A nanobody and its mutants against an ASCH domain protein

The starting design is a 115-residue nanobody that sits against the strands of its target, an ASCH domain-containing protein from Pseudomonadota. All structures and outcomes here are computed, and none has been confirmed by experiment.

Target sequence: MIHRLKILPEYFEAVKQKVKRAEFRKNDRDFKVGDLLLLEEYDKTNNQYTGRFILVRITHVTDLADWAAGYVMLSIDNLSSGKALRVTKSNER

Starting nanobody: QLQLVESGGGLVQAGGSMRLSCAASRNIADALMGWHRQAPGKQRELVADINYTKTYYADSVKGRFTISRDNTKNTVYLQMNSLKVEDTAVYYCIAFDFDGRKTYWGQGTQVTVSS

In silico complex, binder last:
Amino acid sequence: MIHRLKILPEYFEAVKQKVKRAEFRKNDRDFKVGDLLLLEEYDKTNNQYTGRFILVRITHVTDLADWAAGYVMLSIDNLSSGKALRVTKSNER
Amino acid sequence: QLQLVESGGGLVQAGGSMRLSCAASRNIADALMGWHRQAPGKQRELVADINYTKTYYADSVKGRFTISRDNTKNTVYLQMNSLKVEDTAVYYCIAFDFDGRKTYWGQGTQVTVSS
Repeated sequence: MIHRLKILPEYFEAVKQKVKRAEFRKNDRDFKVGDLLLLEEYDKTNNQYTGRFILVRITHVTDLADWAAGYVMLSIDNLSSGKALRVTKSNER
Repeated sequence: QLQLVESGGGLVQAGGSMRLSCAASRNIADALMGWHRQAPGKQRELVADINYTKTYYADSVKGRFTISRDNTKNTVYLQMNSLKVEDTAVYYCIAFDFDGRKTYWGQGTQVTVSS
């Protein structure tokens, strides 16, 4: 599966540089080892996507039930990154 | 639109080999390409994928299956060796198009491994 997730700019940079190698997320998508995360950079101040993205692989899922019920830590391995050059599609919904 | 057409499935004896092909309707050089499978009564699971030259394999097939791609033919392959009965499934080709950020699936091809 490929899961699309928002990521704030400071965390985006840390993942891109492989300094941050884990994602802390609510397990609302049944994340599994081998799944892909499409991390899309999101500017909360301007409430919009920047267009930058990183594709990562989930290599391990740690259940955090004892500390944060319903959350997991996702160990990740970077595959590729890029920037969308296109304007928003004419009709997305 | 990206269309994916699988071929090469069929019946094979355990311990045998089989090669699956997936032809794409357009250039796949910048796509993540892969194979998933679904056995009867089970959820679909990742088998293998390839992004440029970087490959990934599920533990259950590692060392037995090899994914490769030929971008000049817009085709991805799955070489399956040392087949086991538990490899019996419908095998689906998948493409993730980075430009559109969209996933495409093939129709599937049946692989049946007899003991």

Numbering runs sequentially along each chain rather than following an antibody scheme. The nanobody's Leu32 in CDR1 and Phe96 and Phe98 in CDR3 cover a hydrophobic patch formed by target Ile2, Leu36, Leu38, Phe53 and Leu55. In CDR2, Asp49 and Tyr56 meet target Arg57, and Lys54 pairs with target Asp77. Arg101 in CDR3 pairs with target Glu40. Every mutation is in the nanobody, and each mutant is built on and compared with the best design so far, called the baseline.

Asn51Asp changes a CDR2 residue that only grazes target Leu79 and Ser80. Relative to the baseline, it is predicted to favor complex formation, and it is carried forward. Asp51 rests against target Ser80 and hydrogen-bonds to its backbone and side chain, while nanobody Leu46 loses contact with target Gly34. The carboxylate is probably a better acceptor here than the amide.

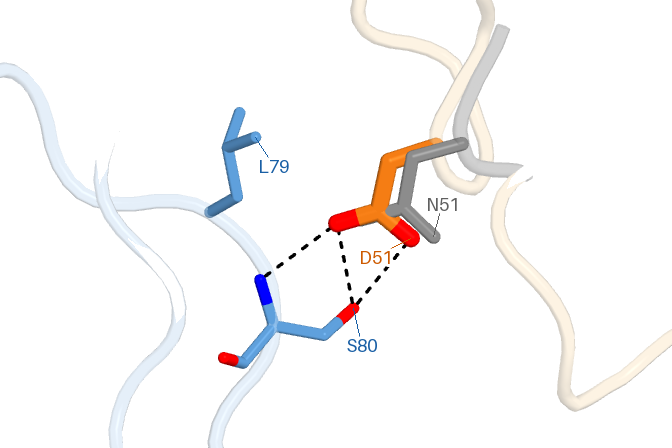
Asn51Asp, with the old side chain in gray, the new in orange, and target Leu79 and Ser80 in blue. The close-ups each come from a single predicted structure, whose polar contacts are dashed; some don't hold up in repeat predictions, and the text doesn't count them.

Leu32Gly, Asp51Thr and Phe96Ile alter residues touching target Leu36, Ser80 and Ile2, respectively. This mutant is expected to bind far less avidly than the baseline. It cannot be placed reliably on the target, so its contacts are unknown, but losing either hydrophobic bulk or the carboxylate could matter.

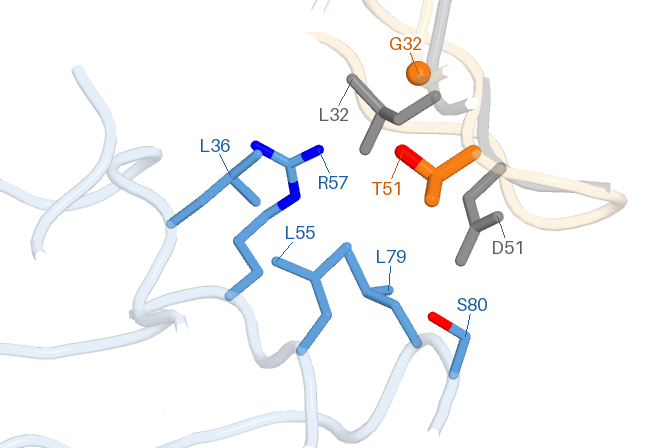
Asp51Thr and Leu32Gly, with target Leu36, Leu55 and Ser80.

Asp49Gln, Tyr56Phe and Phe96Gln change the salt bridge partner of target Arg57, the ring against target Gly34 and Arg57, and the ring on target Ile2. The prediction is a much looser binder, with no dependable placement. Neutralizing the charge and bringing an amide to a hydrophobic patch are both plausible costs.

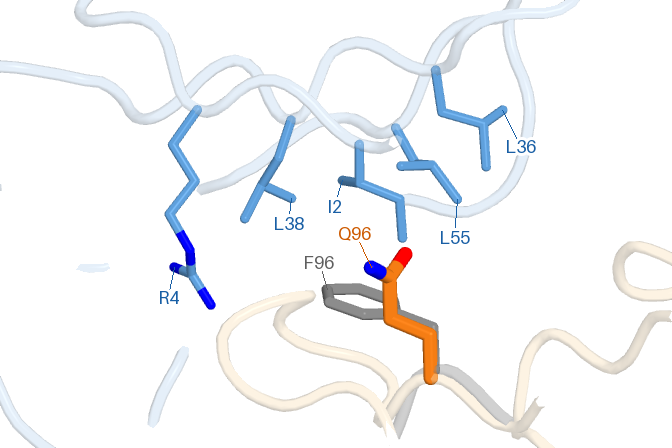
Phe96Gln overlaid on the baseline pose, with target Ile2, Leu38 and Leu55.

Tyr52Gly and Asp99Thr replace residues with no steady target contact, and Phe96Leu joins them, replacing the ring on target Ile2. Predicted affinity improves, and all three enter the baseline. Leu96 touches target Ile2 and Leu55, and Thr99 brushes target Ala84. Nanobody Leu32 also reaches target Leu55, while Lys54 loses its salt bridge to target Asp77. The patch may fit more snugly, but this mutant alone cannot tell us which mutation helps.

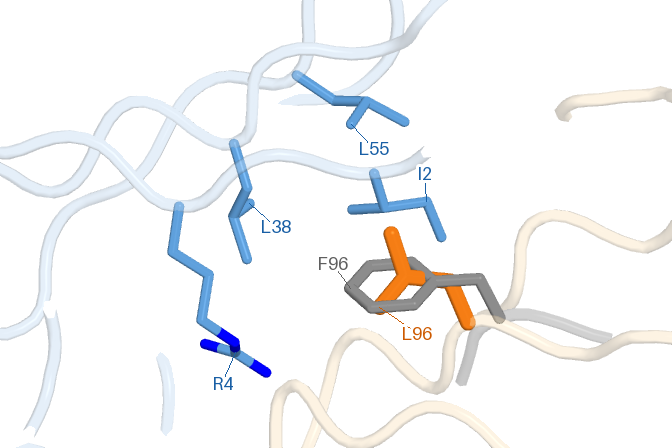
Phe96Leu, with target Ile2, Leu38 and Leu55.

Tyr56Trp enlarges the ring on target Gly34 and Arg57, while Leu96Ile and Phe98Ile reshape the residues covering target Ile2, Phe53, Leu55 and Ser80. Together they are expected to weaken the complex greatly. The nanobody shifts, and although Trp56 keeps the same partners, both isoleucines merely skim the target. Nanobody Leu32 leaves target Leu55, and Arg101 loses its hydrogen bond to target Arg4 and its packing against target Leu38. Side chains that branch near the backbone may cover this patch poorly.

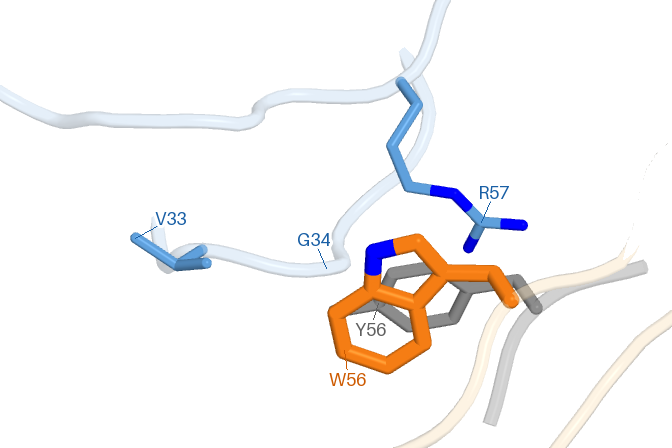
Tyr56Trp, with target Val33, Gly34 and Arg57.

Asp49Ile, Asp51Glu and Phe98Glu change the residues bonded to target Arg57 and Ser80 and the ring over target Phe53 and Leu55. Relative to the baseline, they are predicted to disfavor complex formation strongly. No clear binding mode emerges, perhaps because a salt bridge is removed and a charge faces hydrophobic surface.

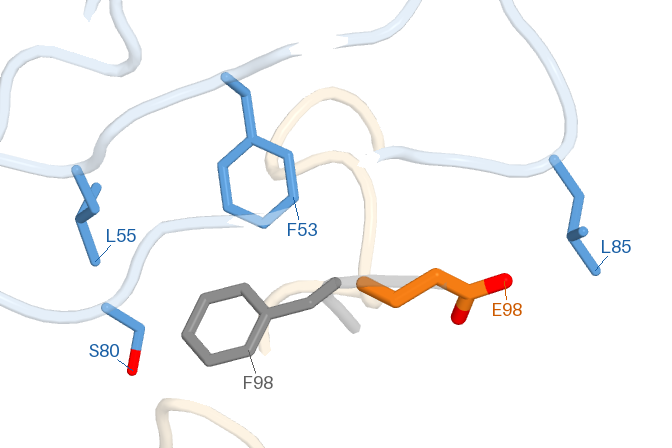
Phe98Glu overlaid on the baseline pose, with target Phe53, Leu55 and Ser80.

Asp51Lys, Tyr56Asp and Lys102Arg affect the hydrogen bonds to target Ser80, the packing against target Gly34 and Arg57, and a faint contact with target Arg4. This mutant is expected to bind far less avidly, and its position is uncertain. Lysine's charged amine cannot accept hydrogen bonds and aspartate lacks tyrosine's broad face, so either could contribute.

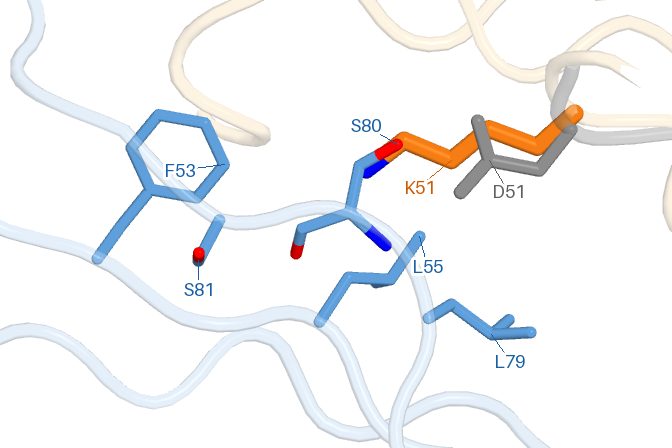
Asp51Lys overlaid on the baseline pose, with target Leu79, Ser80 and Ser81.

Leu96Phe restores the starting residue where leucine touches target Ile2 and Leu55. The computed outcome is a binder on par with the baseline, so Leu96 stays. The ring meets target Ile2 and Leu38, apparently an even trade. This suggests that the earlier gain owes more to Tyr52Gly, Asp99Thr or both, though their contacts do not explain it.

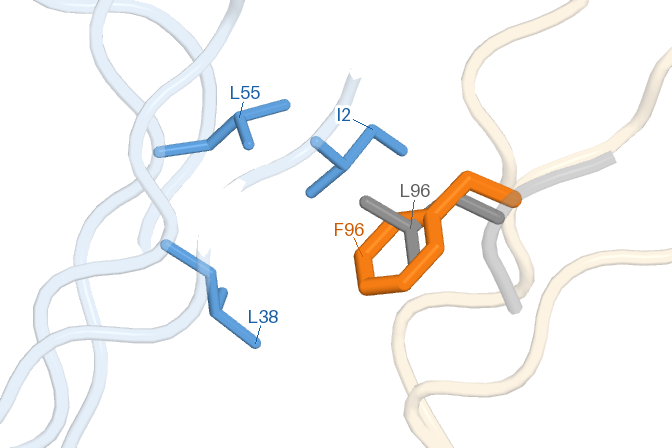
Leu96Phe, with target Ile2, Leu38 and Leu55.

Ala29Gly, Asp49Lys and Arg101Phe replace a residue with no lasting contact and the salt bridge partners of target Arg57 and Glu40. Predicted affinity falls sharply, and the geometry is unresolved. The loss of complementary charges is a likely cause.

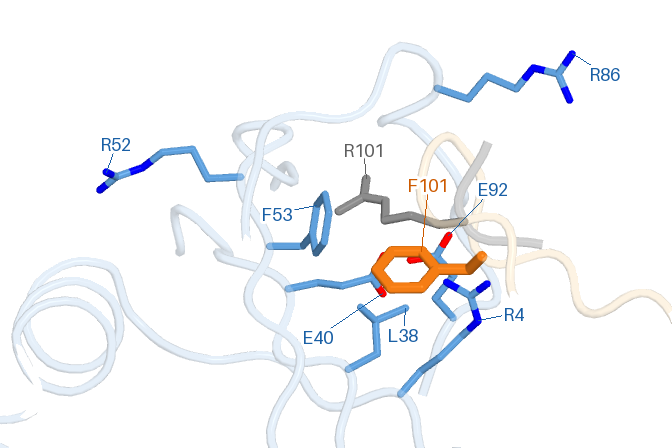
Arg101Phe overlaid on the baseline pose, with target Arg4, Leu38, Glu40 and Phe53.

Tyr56Pro, on its own, replaces the ring lying against target Gly34 and Arg57. It is expected to weaken the complex severely, and it yields no trustworthy arrangement. Proline removes the aromatic surface and also constrains the backbone, so either packing or local structure may suffer.

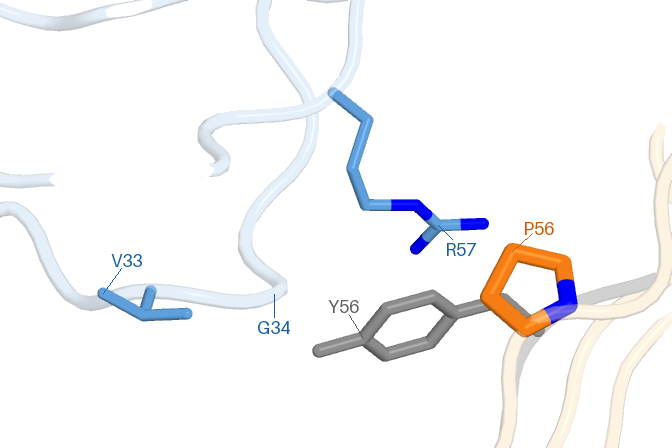
Tyr56Pro overlaid on the baseline pose, with target Gly34 and Arg57.

Leu32Lys, Tyr56Thr and Gly100Gln change the leucine on target Leu36 and Leu55, the tyrosine on target Gly34 and Arg57, and a glycine without a steady partner. Relative to the baseline, they are predicted to disfavor complex formation heavily. The mutant has no convincing placement, possibly because burying lysine among leucines is costly and threonine covers less surface than tyrosine.

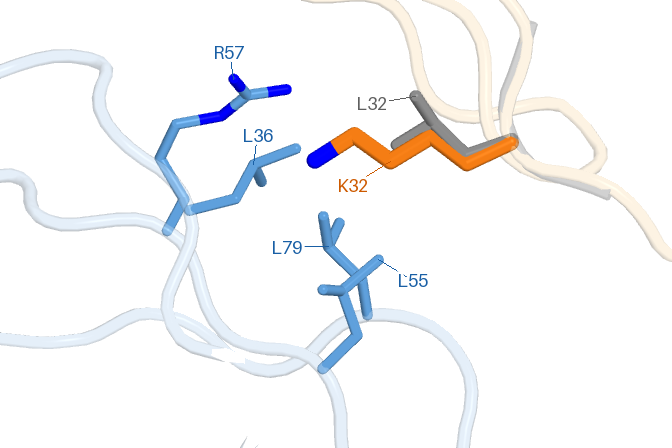
Leu32Lys overlaid on the baseline pose, with target Leu36 and Leu55.

Leu32Ile swaps the side chain on target Leu36 and Leu55 for its isomer. This mutant is expected to bind far less avidly than the baseline. No reliable contacts are available to explain why, but since size and hydrophobicity hardly change, shape is probably what matters.

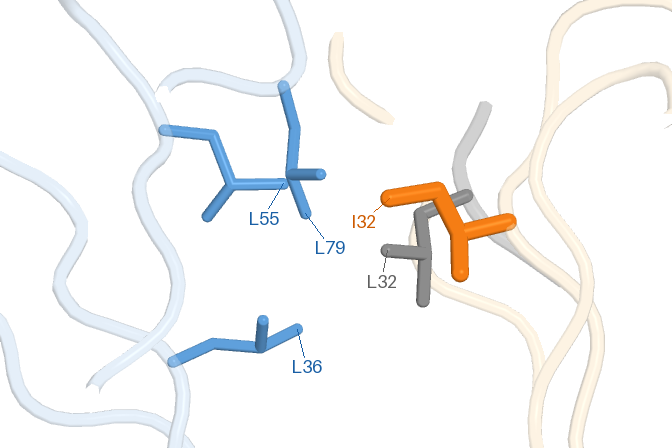
Leu32Ile, with target Leu36, Leu55 and Leu79.

Asp49Trp puts an indole in place of the carboxylate paired with target Arg57. The prediction is a far looser binder whose orientation is unclear. The missing salt bridge probably matters, and the added bulk may crowd the interface.

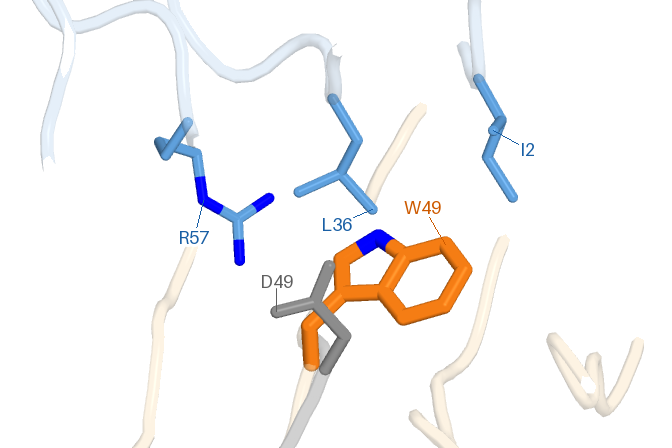
Asp49Trp overlaid on the baseline pose, with target Leu36 and Arg57.

Leu32Gly, Ile94Met and Phe98Leu alter the packing against target Leu36, Leu55, Phe53 and Ser80, along with a light touch on target Ile2. Computed affinity is greatly reduced, with no well-defined complex. The smaller residues at nanobody positions 32 and 98 may leave the hydrophobic patch poorly covered.

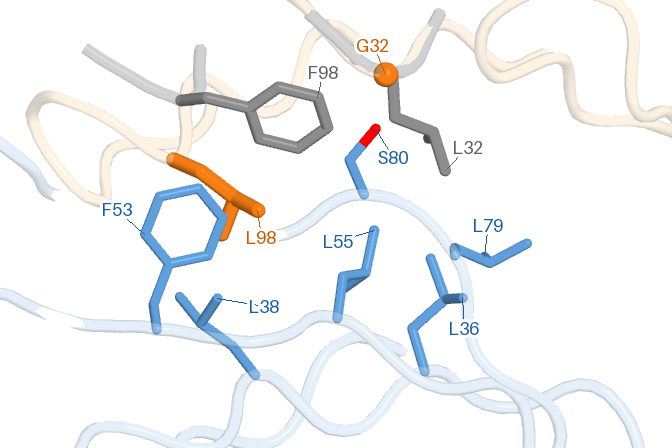
Phe98Leu and Leu32Gly overlaid on the baseline pose, with target Leu36, Phe53 and Leu55.

Phe98Tyr adds a hydroxyl to the ring on target Phe53, Leu55 and Ser80, while Lys102Thr and Thr103Ser change residues that graze target Arg4 and Ile2. The set is expected to weaken the complex greatly. Tyr98 keeps the ring's contacts and adds a hydrogen bond to target Ser80, Thr102 has no steady partner, and Ser103 still grazes target Ile2. Nanobody Arg101 gains packing against target Arg4 but leaves target Phe53. These modest changes do not readily explain so large a drop.

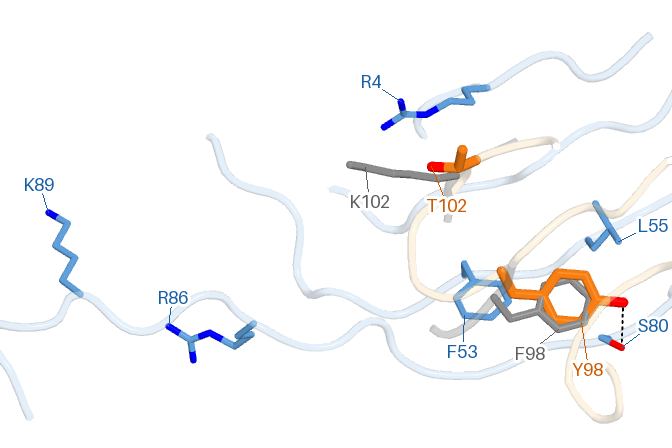
Phe98Tyr and Lys102Thr, with target Arg4, Phe53, Leu55 and Ser80.

Asp49Lys alone reverses the charge paired with target Arg57. Relative to the baseline, it is predicted to disfavor complex formation strongly. There is no dependable structure to inspect, but repulsion presumably replaces attraction. Since neutral tryptophan also fares badly here, losing the carboxylate may be enough.

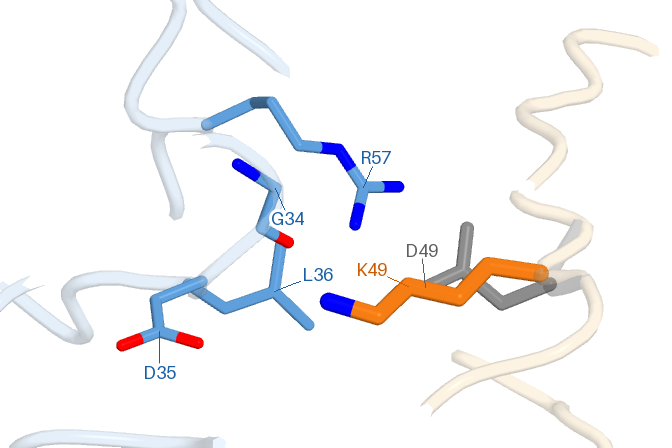
Asp49Lys overlaid on the baseline pose, with target Asp35, Leu36 and Arg57.

Asp49Lys, Asp51Arg and Lys54Arg change the partners of target Arg57 and Ser80, plus a lysine that touches target Leu79 and hydrogen-bonds to the backbone of target Asn78. This mutant is expected to bind much less avidly and cannot be positioned with confidence. Asp49Lys could account for that by itself, so little can be inferred about the arginines.

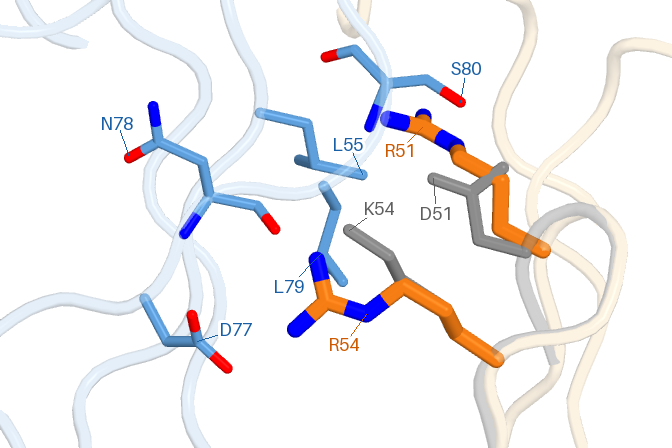
Asp51Arg and Lys54Arg overlaid on the baseline pose, with target Asn78, Leu79 and Ser80.

Asp49Val, Leu96Phe and Arg101Trp replace the residues paired with target Arg57 and Glu40 and the leucine on target Ile2 and Leu55. The computed outcome is a far looser binder with no settled placement. Because Leu96Phe alone is neutral, suspicion falls on the mutations that remove salt bridges.

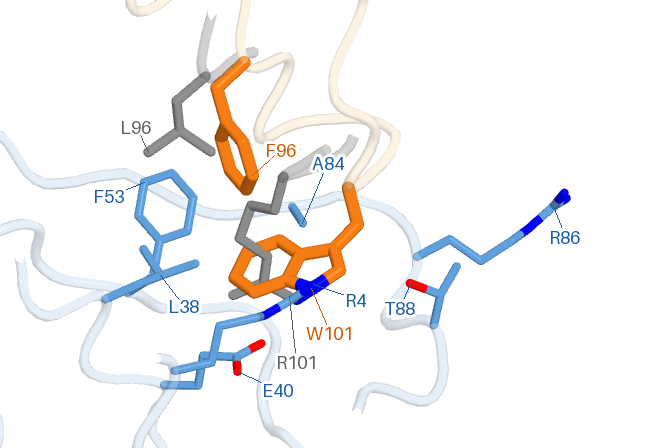
Arg101Trp and Leu96Phe, with target Arg4, Leu38, Glu40 and Phe53.

The best design in the series carries Asn51Asp, Tyr52Gly, Phe96Leu and Asp99Thr. It is predicted to bind far better than the starting design, with moderate confidence in the modelled interface.

Its sequence: QLQLVESGGGLVQAGGSMRLSCAASRNIADALMGWHRQAPGKQRELVADIDGTKTYYADSVKGRFTISRDNTKNTVYLQMNSLKVEDTAVYYCIALDFTGRKTYWGQGTQVTVSS

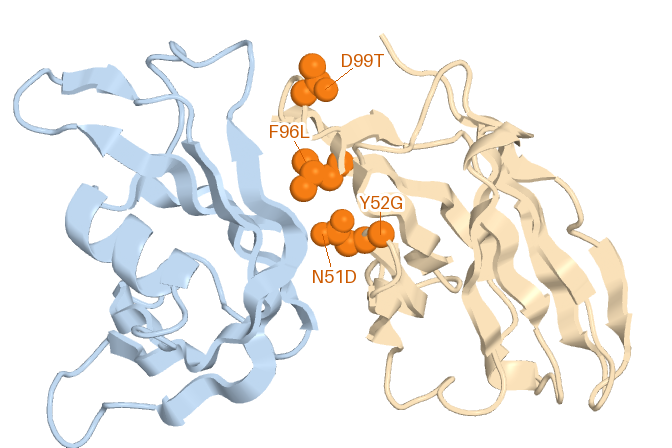
The final complex, with the target in pale blue, the nanobody in pale orange, and side chains that differ from the start as orange spheres.

Against this target, the predictions favor well-fitted hydrophobic side chains flanked by matched polar groups. On the nanobody, that means leucine at 32 for target Leu36 and Leu55, leucine or phenylalanine at 96 for target Ile2, aspartate at 49 for target Arg57, and aspartate at 51 for target Ser80. Single mutations support each of these choices.

The predictions also favor keeping nanobody Tyr56 against target Gly34 and Arg57, Phe98 over target Phe53 and Leu55, and Arg101 beside target Glu40, although that evidence comes from combined mutations and a proline substitution. Nanobody Lys54 bonds to the target backbone, but its contribution is never isolated. The changes to avoid are removing the acid at 49, putting proline at 56 and reshaping Leu32, even to isoleucine. Charged or very small side chains facing the hydrophobic patch are probably poor choices too.